How does a protein grip a patch of β-sheet that is partly greasy and partly charged? That is the problem posed by this site on a ketosteroid isomerase-like protein from Actinomycetes. Its strands display leucine, isoleucine and methionine alongside arginine and aspartate, so a binder has to cover nonpolar surface without stranding charges away from water.

Target sequence: MSGTLQDAFRDGDRMLIQSIYRGHIVGAPHSFAVPMATVLHLRGHRIVSDTDYYNLADLLRQSGLPPTWTPPKG

Starting binder, a nanobody (VHH): QVQLVQSGGGLVQAGGSLRLSCAASVRLSSFASIGWYRQAPGKQRELVADILILGEELYADSGKGRFTISRDNAKNTVYLQMNRLKPEDTAVYYCHARLLPSSGGDAWGQGTQVTVSS

The predicted pose of the binder on its target:
């Protein structure tokens, strides 16, 4: 599982990172690569939150999984 | 399975300098940030310095003006140059990275002891 940097910018106490989220779901027939946006919230010199946004339906379709697929219980 | 391997550290007299290194098993652009924490005996682990994915450097007050974080993207390595060391800087120093995506948590190096004698 990894992100490939495409672009990023900082505005005040937030940073937006555009990347390609790449990975392979265990048991899936194919790997996936989907655009992802990550918003970091900074407070002083610390990152206090990190939120990732990506299209799950596209991720599942690329992976060769149905849109109703859910992770197996662990 | 990101690994952060630290080197450097050791014993140094007050006023001296040390350089810590941290080599990552993946490209540094895989991290939203990578940097250094330290933990002195009986104290909580605290941030020392951090470098964000675009290269912005963030410093905690304790080492500001004496410590410099830097990176070499070709070597997947981040450095902490520590100058004018004080006995108060004595701690175990840890390399730390925040992964992209963040849902998997953080990566930590093994730690290295820095001891500053008076």
């Amino acid at each position: 599982m990894s992100g490939t940097l495409q672009d990023a910018f900082r505005d005040g106490d937030r940073m937006l990172i555009q990347s390609i989220y790449r990975g392979h779901i265990v048991g899936a027939p194919h790997s996936f690569a989907v655009p992802m946006a990550t918003v970091l919230h900074l407070r002083g010199h610390r990152i206090v939150s990190d939120t990732d946004y990506y299209n799950l339906a596209d991720l599942l379709r690329q992976s060769g999984l149905p849109p109703t697929w859910t992770p197996p219980k662990g | 399975q990101v690994q952060l391997v630290q080197s450097g550290g050791g014993l140094v007299q007050a006023g001296g300098s040390l350089r810590l290194s941290c080599a990552a098993s993946v490209r540094l652009s895989s991290f939203a940030s990578i940097g250094w924490y330290r933990q002195a005996p009986g104290k909580q682990r605290e941030l020392v310095a951090d470098i964000l994915i675009l290269g912005e450097e963030l410093y905690a007050d304790s080492g500001k003006g004496r410590f410099t974080i830097s990176r070499d993207n070709a070597k997947n390595t981040v450095y902490l140059q520590m100058n004018r060391l004080k006995p108060e800087d004595t701690a175990v120093y840890y390399c730390h990275a925040r992964l992209l995506p963040s849902s998997g948590g953080d990566a930590w190096g093994q730690g290295t002891q820095v001891t500053v004698s008076s």

The structures and the direction of every shift in binding come from computation, and none has been checked by measurement. Residues are numbered sequentially along each chain, without an antibody numbering scheme.

All three binding loops (CDRs) meet the target in the starting model. In CDR1, Ala32 touches target Leu40. In CDR2, Leu52, Ile53 and Leu54 cover target Leu5, Ala8, Met15, Ile17 and Ile47, while binder Glu56 pairs with target Arg10. Binder Leu47, Leu58 and Ala60 gather around target His45, and CDR3 reaches across to target Tyr21, Met36, Asp50 and Asp52. Each round changes the best design so far, called the baseline, and is judged against it.

Round 1. What does R27S do in CDR1?

Prediction: The change is computed to be about neutral, and the baseline stays. Neither arginine nor serine holds a lasting contact with the target, so removing this positive charge appears to cost the interface nothing.

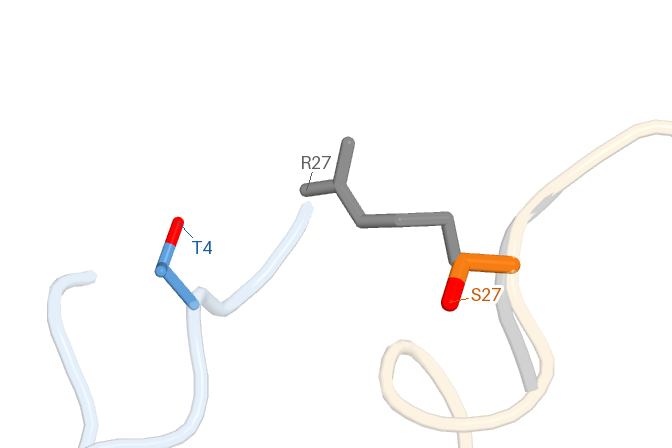
R27S is shown near target Thr4, with the old side chain in gray, the new one in orange and the target in blue. In every panel, a dashed line is a polar contact in that particular model; a bond that most other predictions lack is treated as absent in the text.

Round 2. How does S103T in CDR3 fare?

Prediction: The calculation has no clear preference, so the change is not kept. Threonine adds a methyl group and retains the hydroxyl, but like serine it only grazes target Asp52.

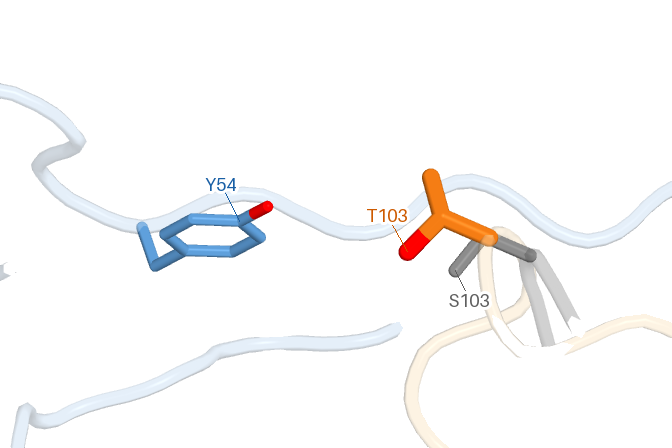
S103T is shown with target Tyr54.

Round 3. What follows from A32I+L54N, in CDR1 and CDR2?

Prediction: The pair is favored by the calculation and becomes the baseline. Binder Ala32 reaches only target Leu40, whereas the larger isoleucine also meets target Ile17, plausibly filling a nonpolar gap. Binder Asn54 stays against target Met15 but gives up the leucine's contact with target Ala8.

CDR3 adjusts too. Its Leu100 leaves target Thr38 for Gly3 and Met36, forming a backbone-to-backbone hydrogen bond with that glycine, while binder Pro101 and Ser102 lose some packing against the target's aspartates. Neither change is tested alone, so the credit cannot be divided.

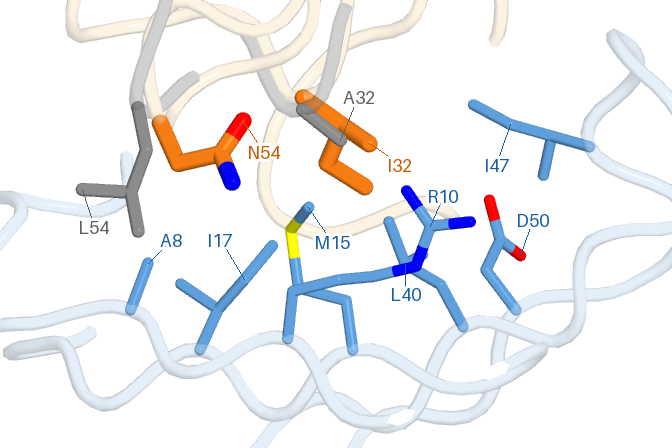
A32I+L54N is shown among target Ala8, Arg10, Met15, Ile17, Leu40, Ile47 and Asp50.

Round 4. What happens when L100F puts an aromatic ring in CDR3?

Prediction: The change is computed to be unfavorable, and binder Leu100 stays. Phenylalanine still lies against target Gly3 and Met36 and adds target Ser19, but the backbone hydrogen bond to Gly3 disappears, as does the bond from binder Ser102 to target Asp50. The ring probably nudges the loop out of position, and new packing elsewhere does not compensate.

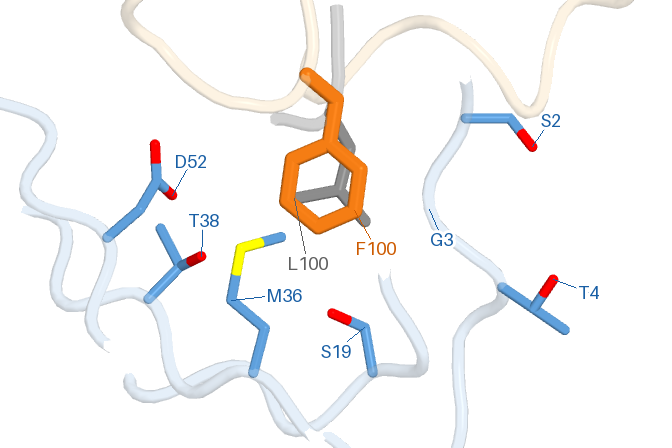
L100F is shown with target residues including Gly3, Ser19, Met36 and Thr38.

Round 5. How does the design respond to S30G+I32P in CDR1?

Prediction: The pair is strongly disfavored by the calculation and is dropped. In the baseline, binder Ser30 brushes target Gly3, and binder Ile32 rests on target Ile17 and Leu40. The variant cannot be placed reliably on the target, so its contacts are unknown. Proline removes a backbone hydrogen-bond donor and glycine adds flexibility, either of which could distort the loop.

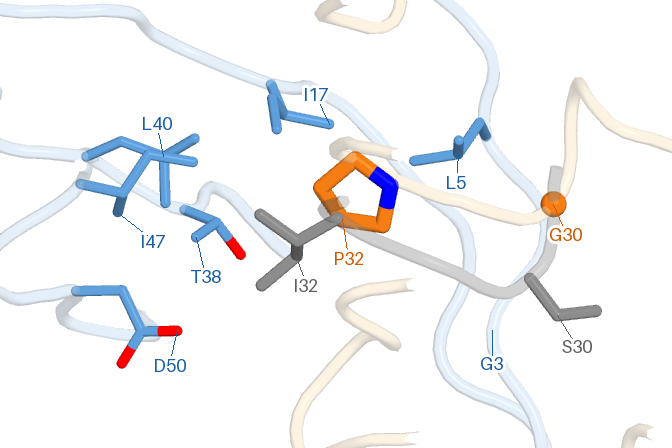
S30G+I32P is shown with target residues including Gly3, Leu5, Ile17 and Leu40.

Round 6. What is the effect of I53Y+P101S, in CDR2 and CDR3?

Prediction: These changes are predicted to diminish binding greatly, and the baseline stands. Binder Ile53 normally sits on target Leu5 and Ile17, and binder Pro101 on target Ser2, Tyr21 and Met36. No trustworthy bound arrangement emerges for the variant. Tyrosine may be too bulky, or serine may sacrifice proline's rigidity and nonpolar surface; this round cannot tell which.

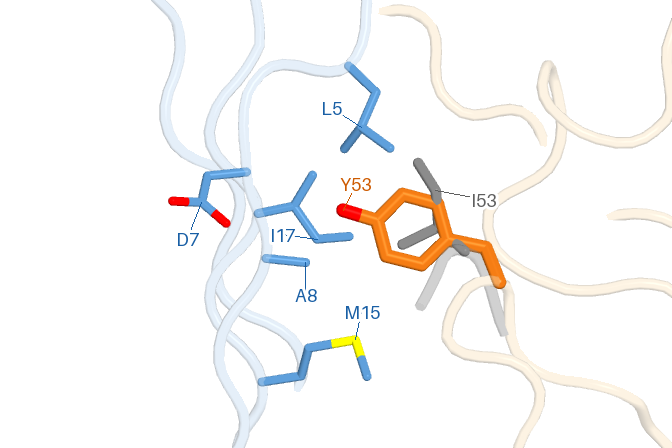
I53Y is shown with target Leu5, Asp7, Ala8, Met15 and Ile17.

Round 7. What does I53T do on its own?

Prediction: It is computed to be highly unfavorable, so binder Ile53 remains. The model again fails to settle on a reliable complex. Threonine is branched like isoleucine but smaller and polar, which suggests that target Leu5 and Ile17 need a substantial hydrocarbon partner. Here the loss can be assigned to a single position.

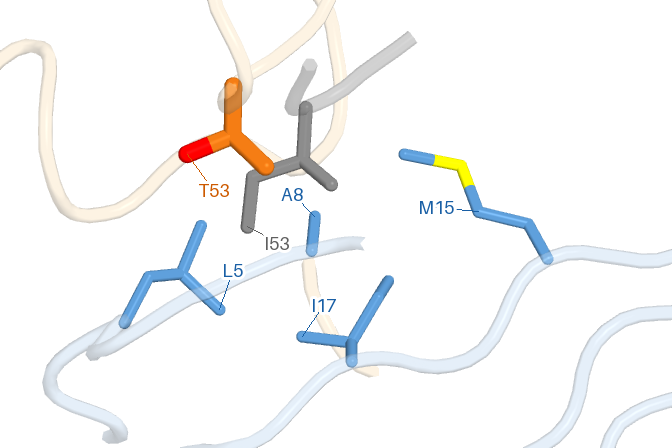
I53T is shown beside target Leu5, Ala8, Met15 and Ile17.

Round 8. What comes of shortening an acidic side chain in CDR2 with E56D?

Prediction: The change is predicted to boost binding and joins the baseline. Aspartate keeps the salt bridge that glutamate makes with target Arg10, and binder Leu52 gains a contact with target Leu42. The shorter side chain may draw the loop closer, or it may give up less freedom of motion when it pairs.

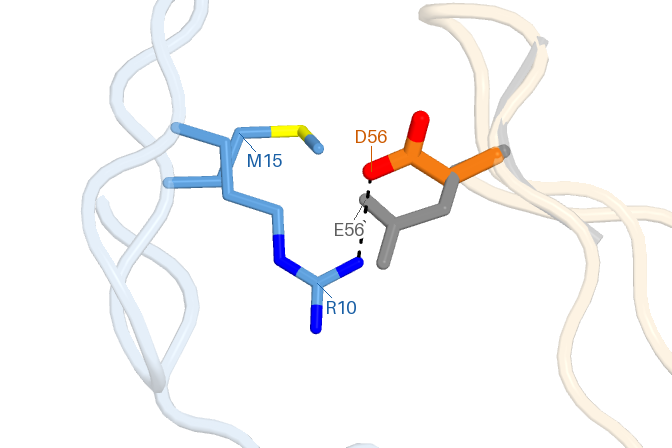
E56D is shown with target Arg10 and Met15.

Round 9. How does L58F in CDR2 compare with the baseline?

Prediction: It is disfavored by the calculation and is set aside. Both side chains lie against target His45, but with phenylalanine, binder Ala60 loses that histidine and binder Ile32 loses target Ile17. CDR3 picks up some packing, yet the larger ring seems to unsettle more than it adds.

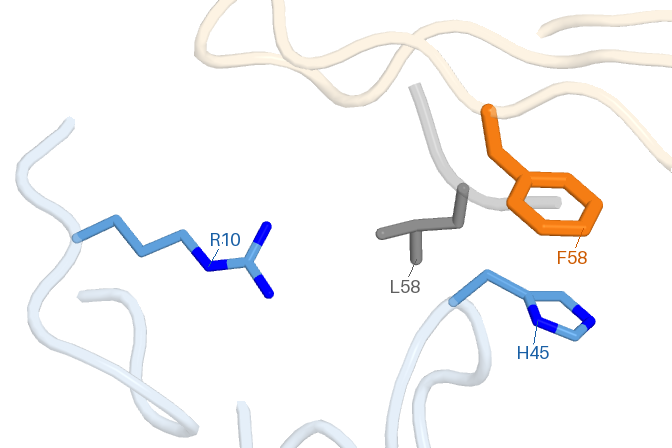
L58F is shown with target Arg10 and His45.

Round 10. What happens when G104L adds a side chain to CDR3?

Prediction: The change is computed to be favorable and is carried forward. Glycine has no persistent partner here, while leucine reaches target Met1, a natural match between nonpolar side chains. Binder Pro101 also trades target Ser2 for Asp52. The benefit plausibly comes from covering more hydrophobic surface.

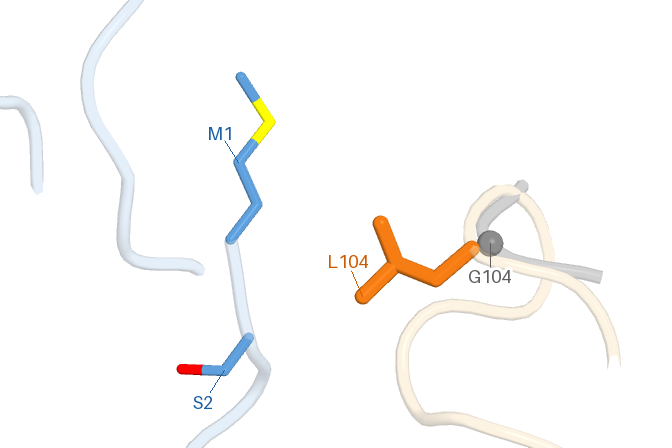
G104L is shown with target Met1 and Ser2.

Round 11. What do the two charges of L100K+S102D do in CDR3?

Prediction: The pair is predicted to diminish binding sharply and is not kept. In the baseline, binder Leu100 lies on target Gly3 and Met36, and binder Ser102 hydrogen-bonds to target Asp50 and Asp52. The variant has no dependable bound structure to inspect. Lysine would bring charge to a largely nonpolar spot and aspartate would face like charges, so either could be responsible.

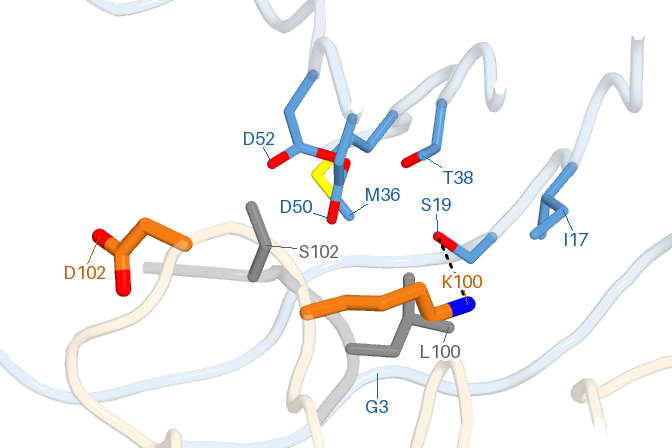
L100K+S102D is shown with target residues including Gly3, Met36, Asp50 and Asp52.

Round 12. Where does Y59I, at the end of CDR2, lead?

Prediction: The calculation disfavors it, and binder Tyr59 stays. Both residues make only glancing contact with target His45, but the neighboring binder Ala60 loses its hold on that histidine. The effect looks indirect, with tyrosine perhaps supporting the local shape of the nanobody.

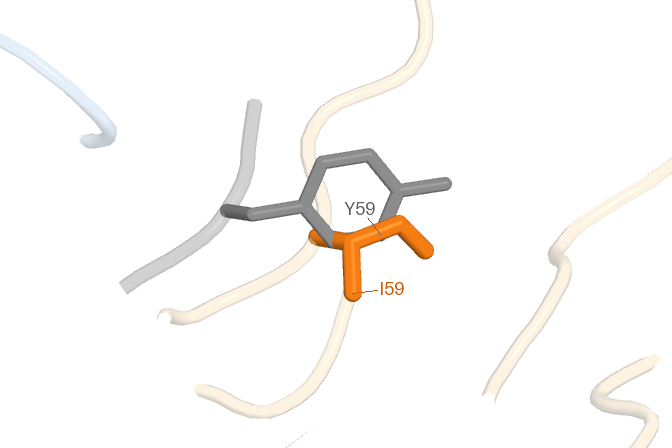
Y59I is shown with no target residue near enough to draw.

Round 13. What is the result of D56T+L58K in CDR2?

Prediction: The pair is computed to be very unfavorable, leaving the baseline in place. Threonine forfeits the salt bridge to target Arg10 and merely skims target His45, which lysine still contacts as leucine does. Binder Leu52 loses target Leu42 and Ile47, and binder Ile32 loses target Ile17, although binder Ser29 gains a backbone bond to target Leu5. Removing an acid and adding a base near an arginine is probably a poor electrostatic match, but the two effects are not separated.

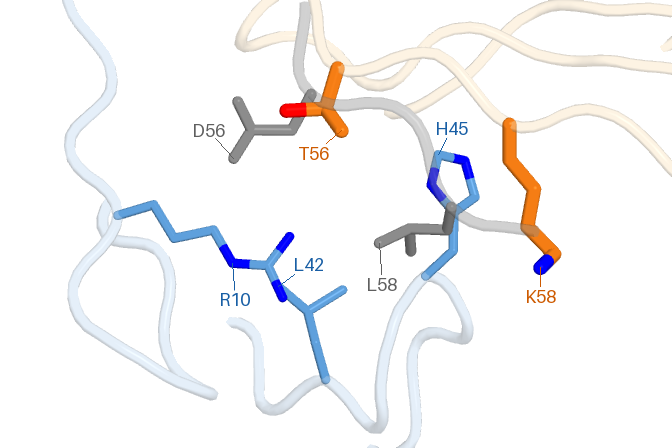
D56T+L58K is shown with target Arg10, Leu42 and His45.

Round 14. How does I34M in CDR1 turn out?

Prediction: Binding is predicted to be essentially unchanged, and the baseline keeps Ile34. Neither side chain stays in touch with the target, and the nanobody appears to tolerate either nonpolar residue.

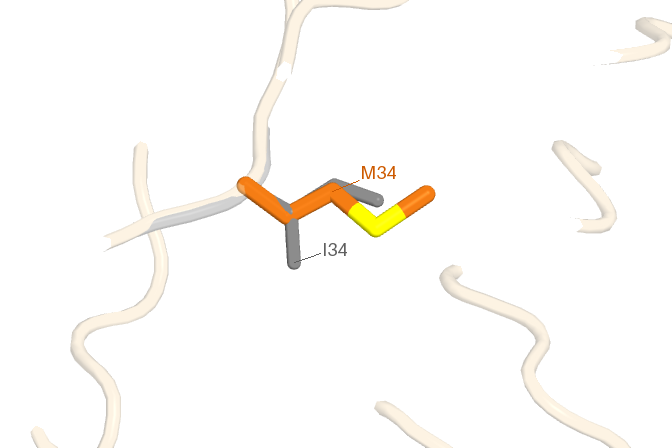
I34M is shown without target residues, as none lies close enough.

Round 15. What does S102H do in CDR3?

Prediction: The change is neither favored nor disfavored, so binder Ser102 remains. Serine hydrogen-bonds to target Asp50 and Asp52. Histidine preserves the side-chain and backbone bonds to Asp52, and it leans on Asp50 while bonding to that residue's backbone. Binder Ile32 slips off target Ile17, but overall one polar arrangement seems as serviceable as the other.

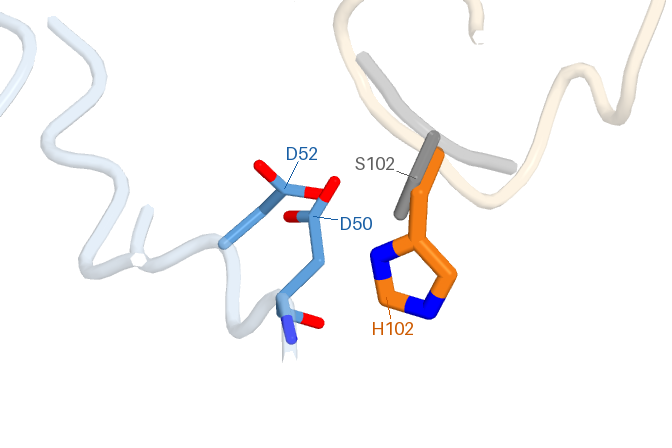
S102H is shown with target Asp50 and Asp52.

Round 16. What follows from F31L+I34M in CDR1?

Prediction: The pair is favored by the calculation and becomes the baseline. Neither position makes a stable target contact before or after. Nearby, however, binder Ser29 forms a backbone-to-backbone hydrogen bond with target Leu5, and binder Ser30 bonds to the backbone of target Gly3. Binder Leu52 lets go of target Leu42.

Since I34M alone is neutral on the same baseline, the gain points to F31L, by itself or together with the methionine. Repacking within the nanobody may let CDR1 lie better along the target strand.

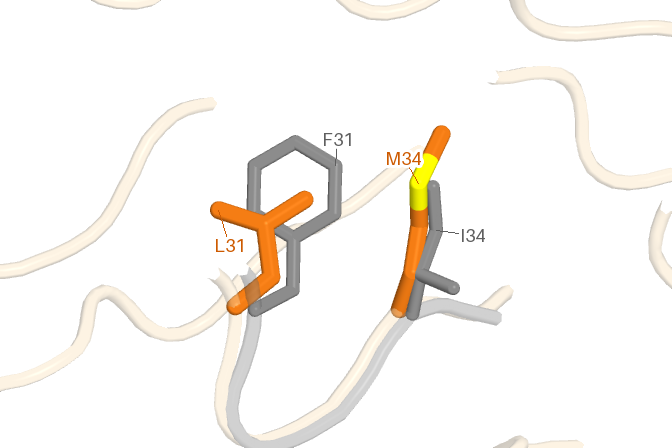
F31L+I34M is shown with no target residue within drawing distance.

Round 17. How does S33G+L52F, spanning CDR1 and CDR2, fare?

Prediction: The calculation strongly disfavors the pair, and it is discarded. Glycine loses serine's faint contact with target Ile47. Phenylalanine keeps target Met15 but, unlike leucine, also misses Ile47. Farther away, binder Ala60 parts from target His45, and binder Ser102 loses its hydrogen bonds to target Asp52. Such scattered losses suggest that the binder shifts, whether from the ring's bulk or the glycine's flexibility.

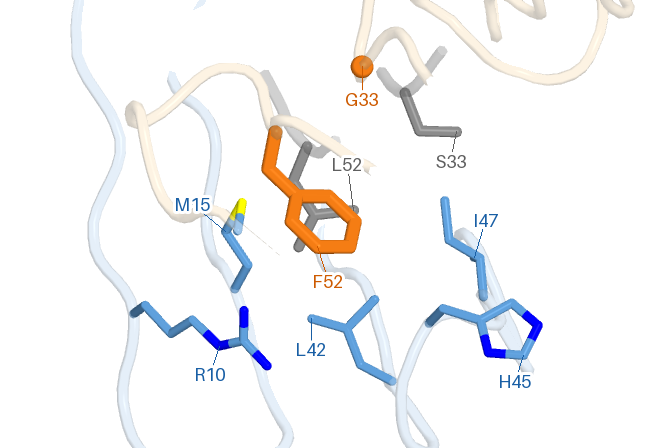
S33G+L52F is shown with target Arg10, Met15, Leu42, His45 and Ile47.

Round 18. What is the effect of E57T+S102A, in CDR2 and CDR3?

Prediction: The pair is computed to be roughly neutral and is not adopted. Binder position 57 has no regular target partner in either form. Alanine lacks serine's side-chain hydrogen bonds but still touches target Asp50 and bonds through its backbone to target Asp52. Binder Arg98 gains a salt bridge to target Asp50 and a bond to the backbone of target Ile47, while binder Leu104 leaves target Met1. These gains and losses may cancel.

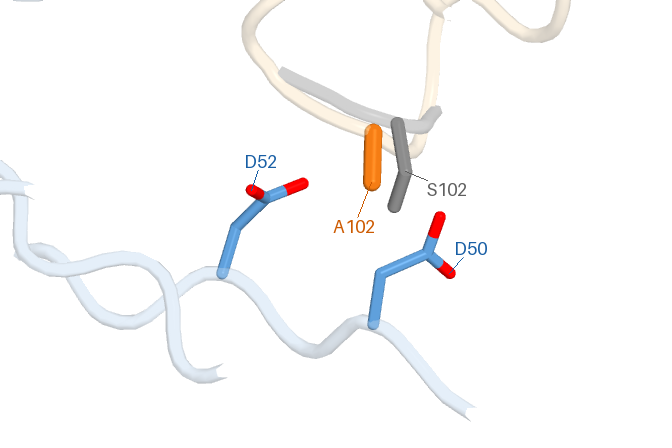
S102A is shown with target Asp50 and Asp52.

The best design overall is the baseline from round 16, which carries F31L+A32I+I34M+L54N+E56D+G104L. The calculation strongly favors it over the starting nanobody, and its interface is modelled with confidence.

Final sequence: QVQLVQSGGGLVQAGGSLRLSCAASVRLSSLISMGWYRQAPGKQRELVADILINGDELYADSGKGRFTISRDNAKNTVYLQMNRLKPEDTAVYYCHARLLPSSLGDAWGQGTQVTVSS

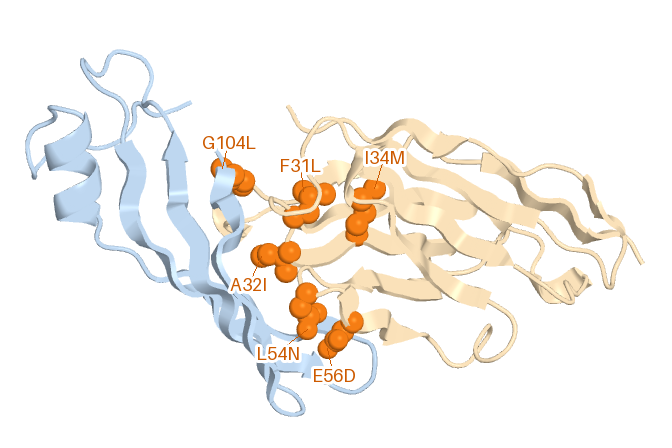
The whole final complex is shown with the target in pale blue, the binder in pale orange and the side chains that differ from the start as orange spheres.

What, then, does this target want from a binder? The predictions favor aliphatic side chains over its nonpolar surface: binder Ile32 on target Ile17 and Leu40, binder Leu52 on target Met15 and Ile47, and binder Ile53 on target Leu5 and Ile17. In CDR3, Leu100 and Pro101 cover target Met36 and its surroundings, and Leu104 extends the contact to target Met1. Binder Leu47, Leu58 and Ala60 enclose target His45, perhaps with support from binder Tyr59.

Among polar contacts, the predictions favor an acid at binder position 56 facing target Arg10, with aspartate ahead of glutamate. They also favor designs that hydrogen-bond to the backbone of target Gly3 and Leu5, as seen with Leu31 and Met34 in CDR1. Binder position 102 is more permissive: serine, histidine and, in a paired change, alanine fare alike, and all keep a backbone bond to target Asp52.

The predictions argue against phenylalanine at binder positions 58 and 100, threonine at 53 and isoleucine at 59. With less certainty, because these changes come in pairs, they also warn against rings at binder positions 52 and 53, glycine or proline at the CDR1 positions tried, charges at 58, 100 and 102, and the loss of Asp56 or Pro101.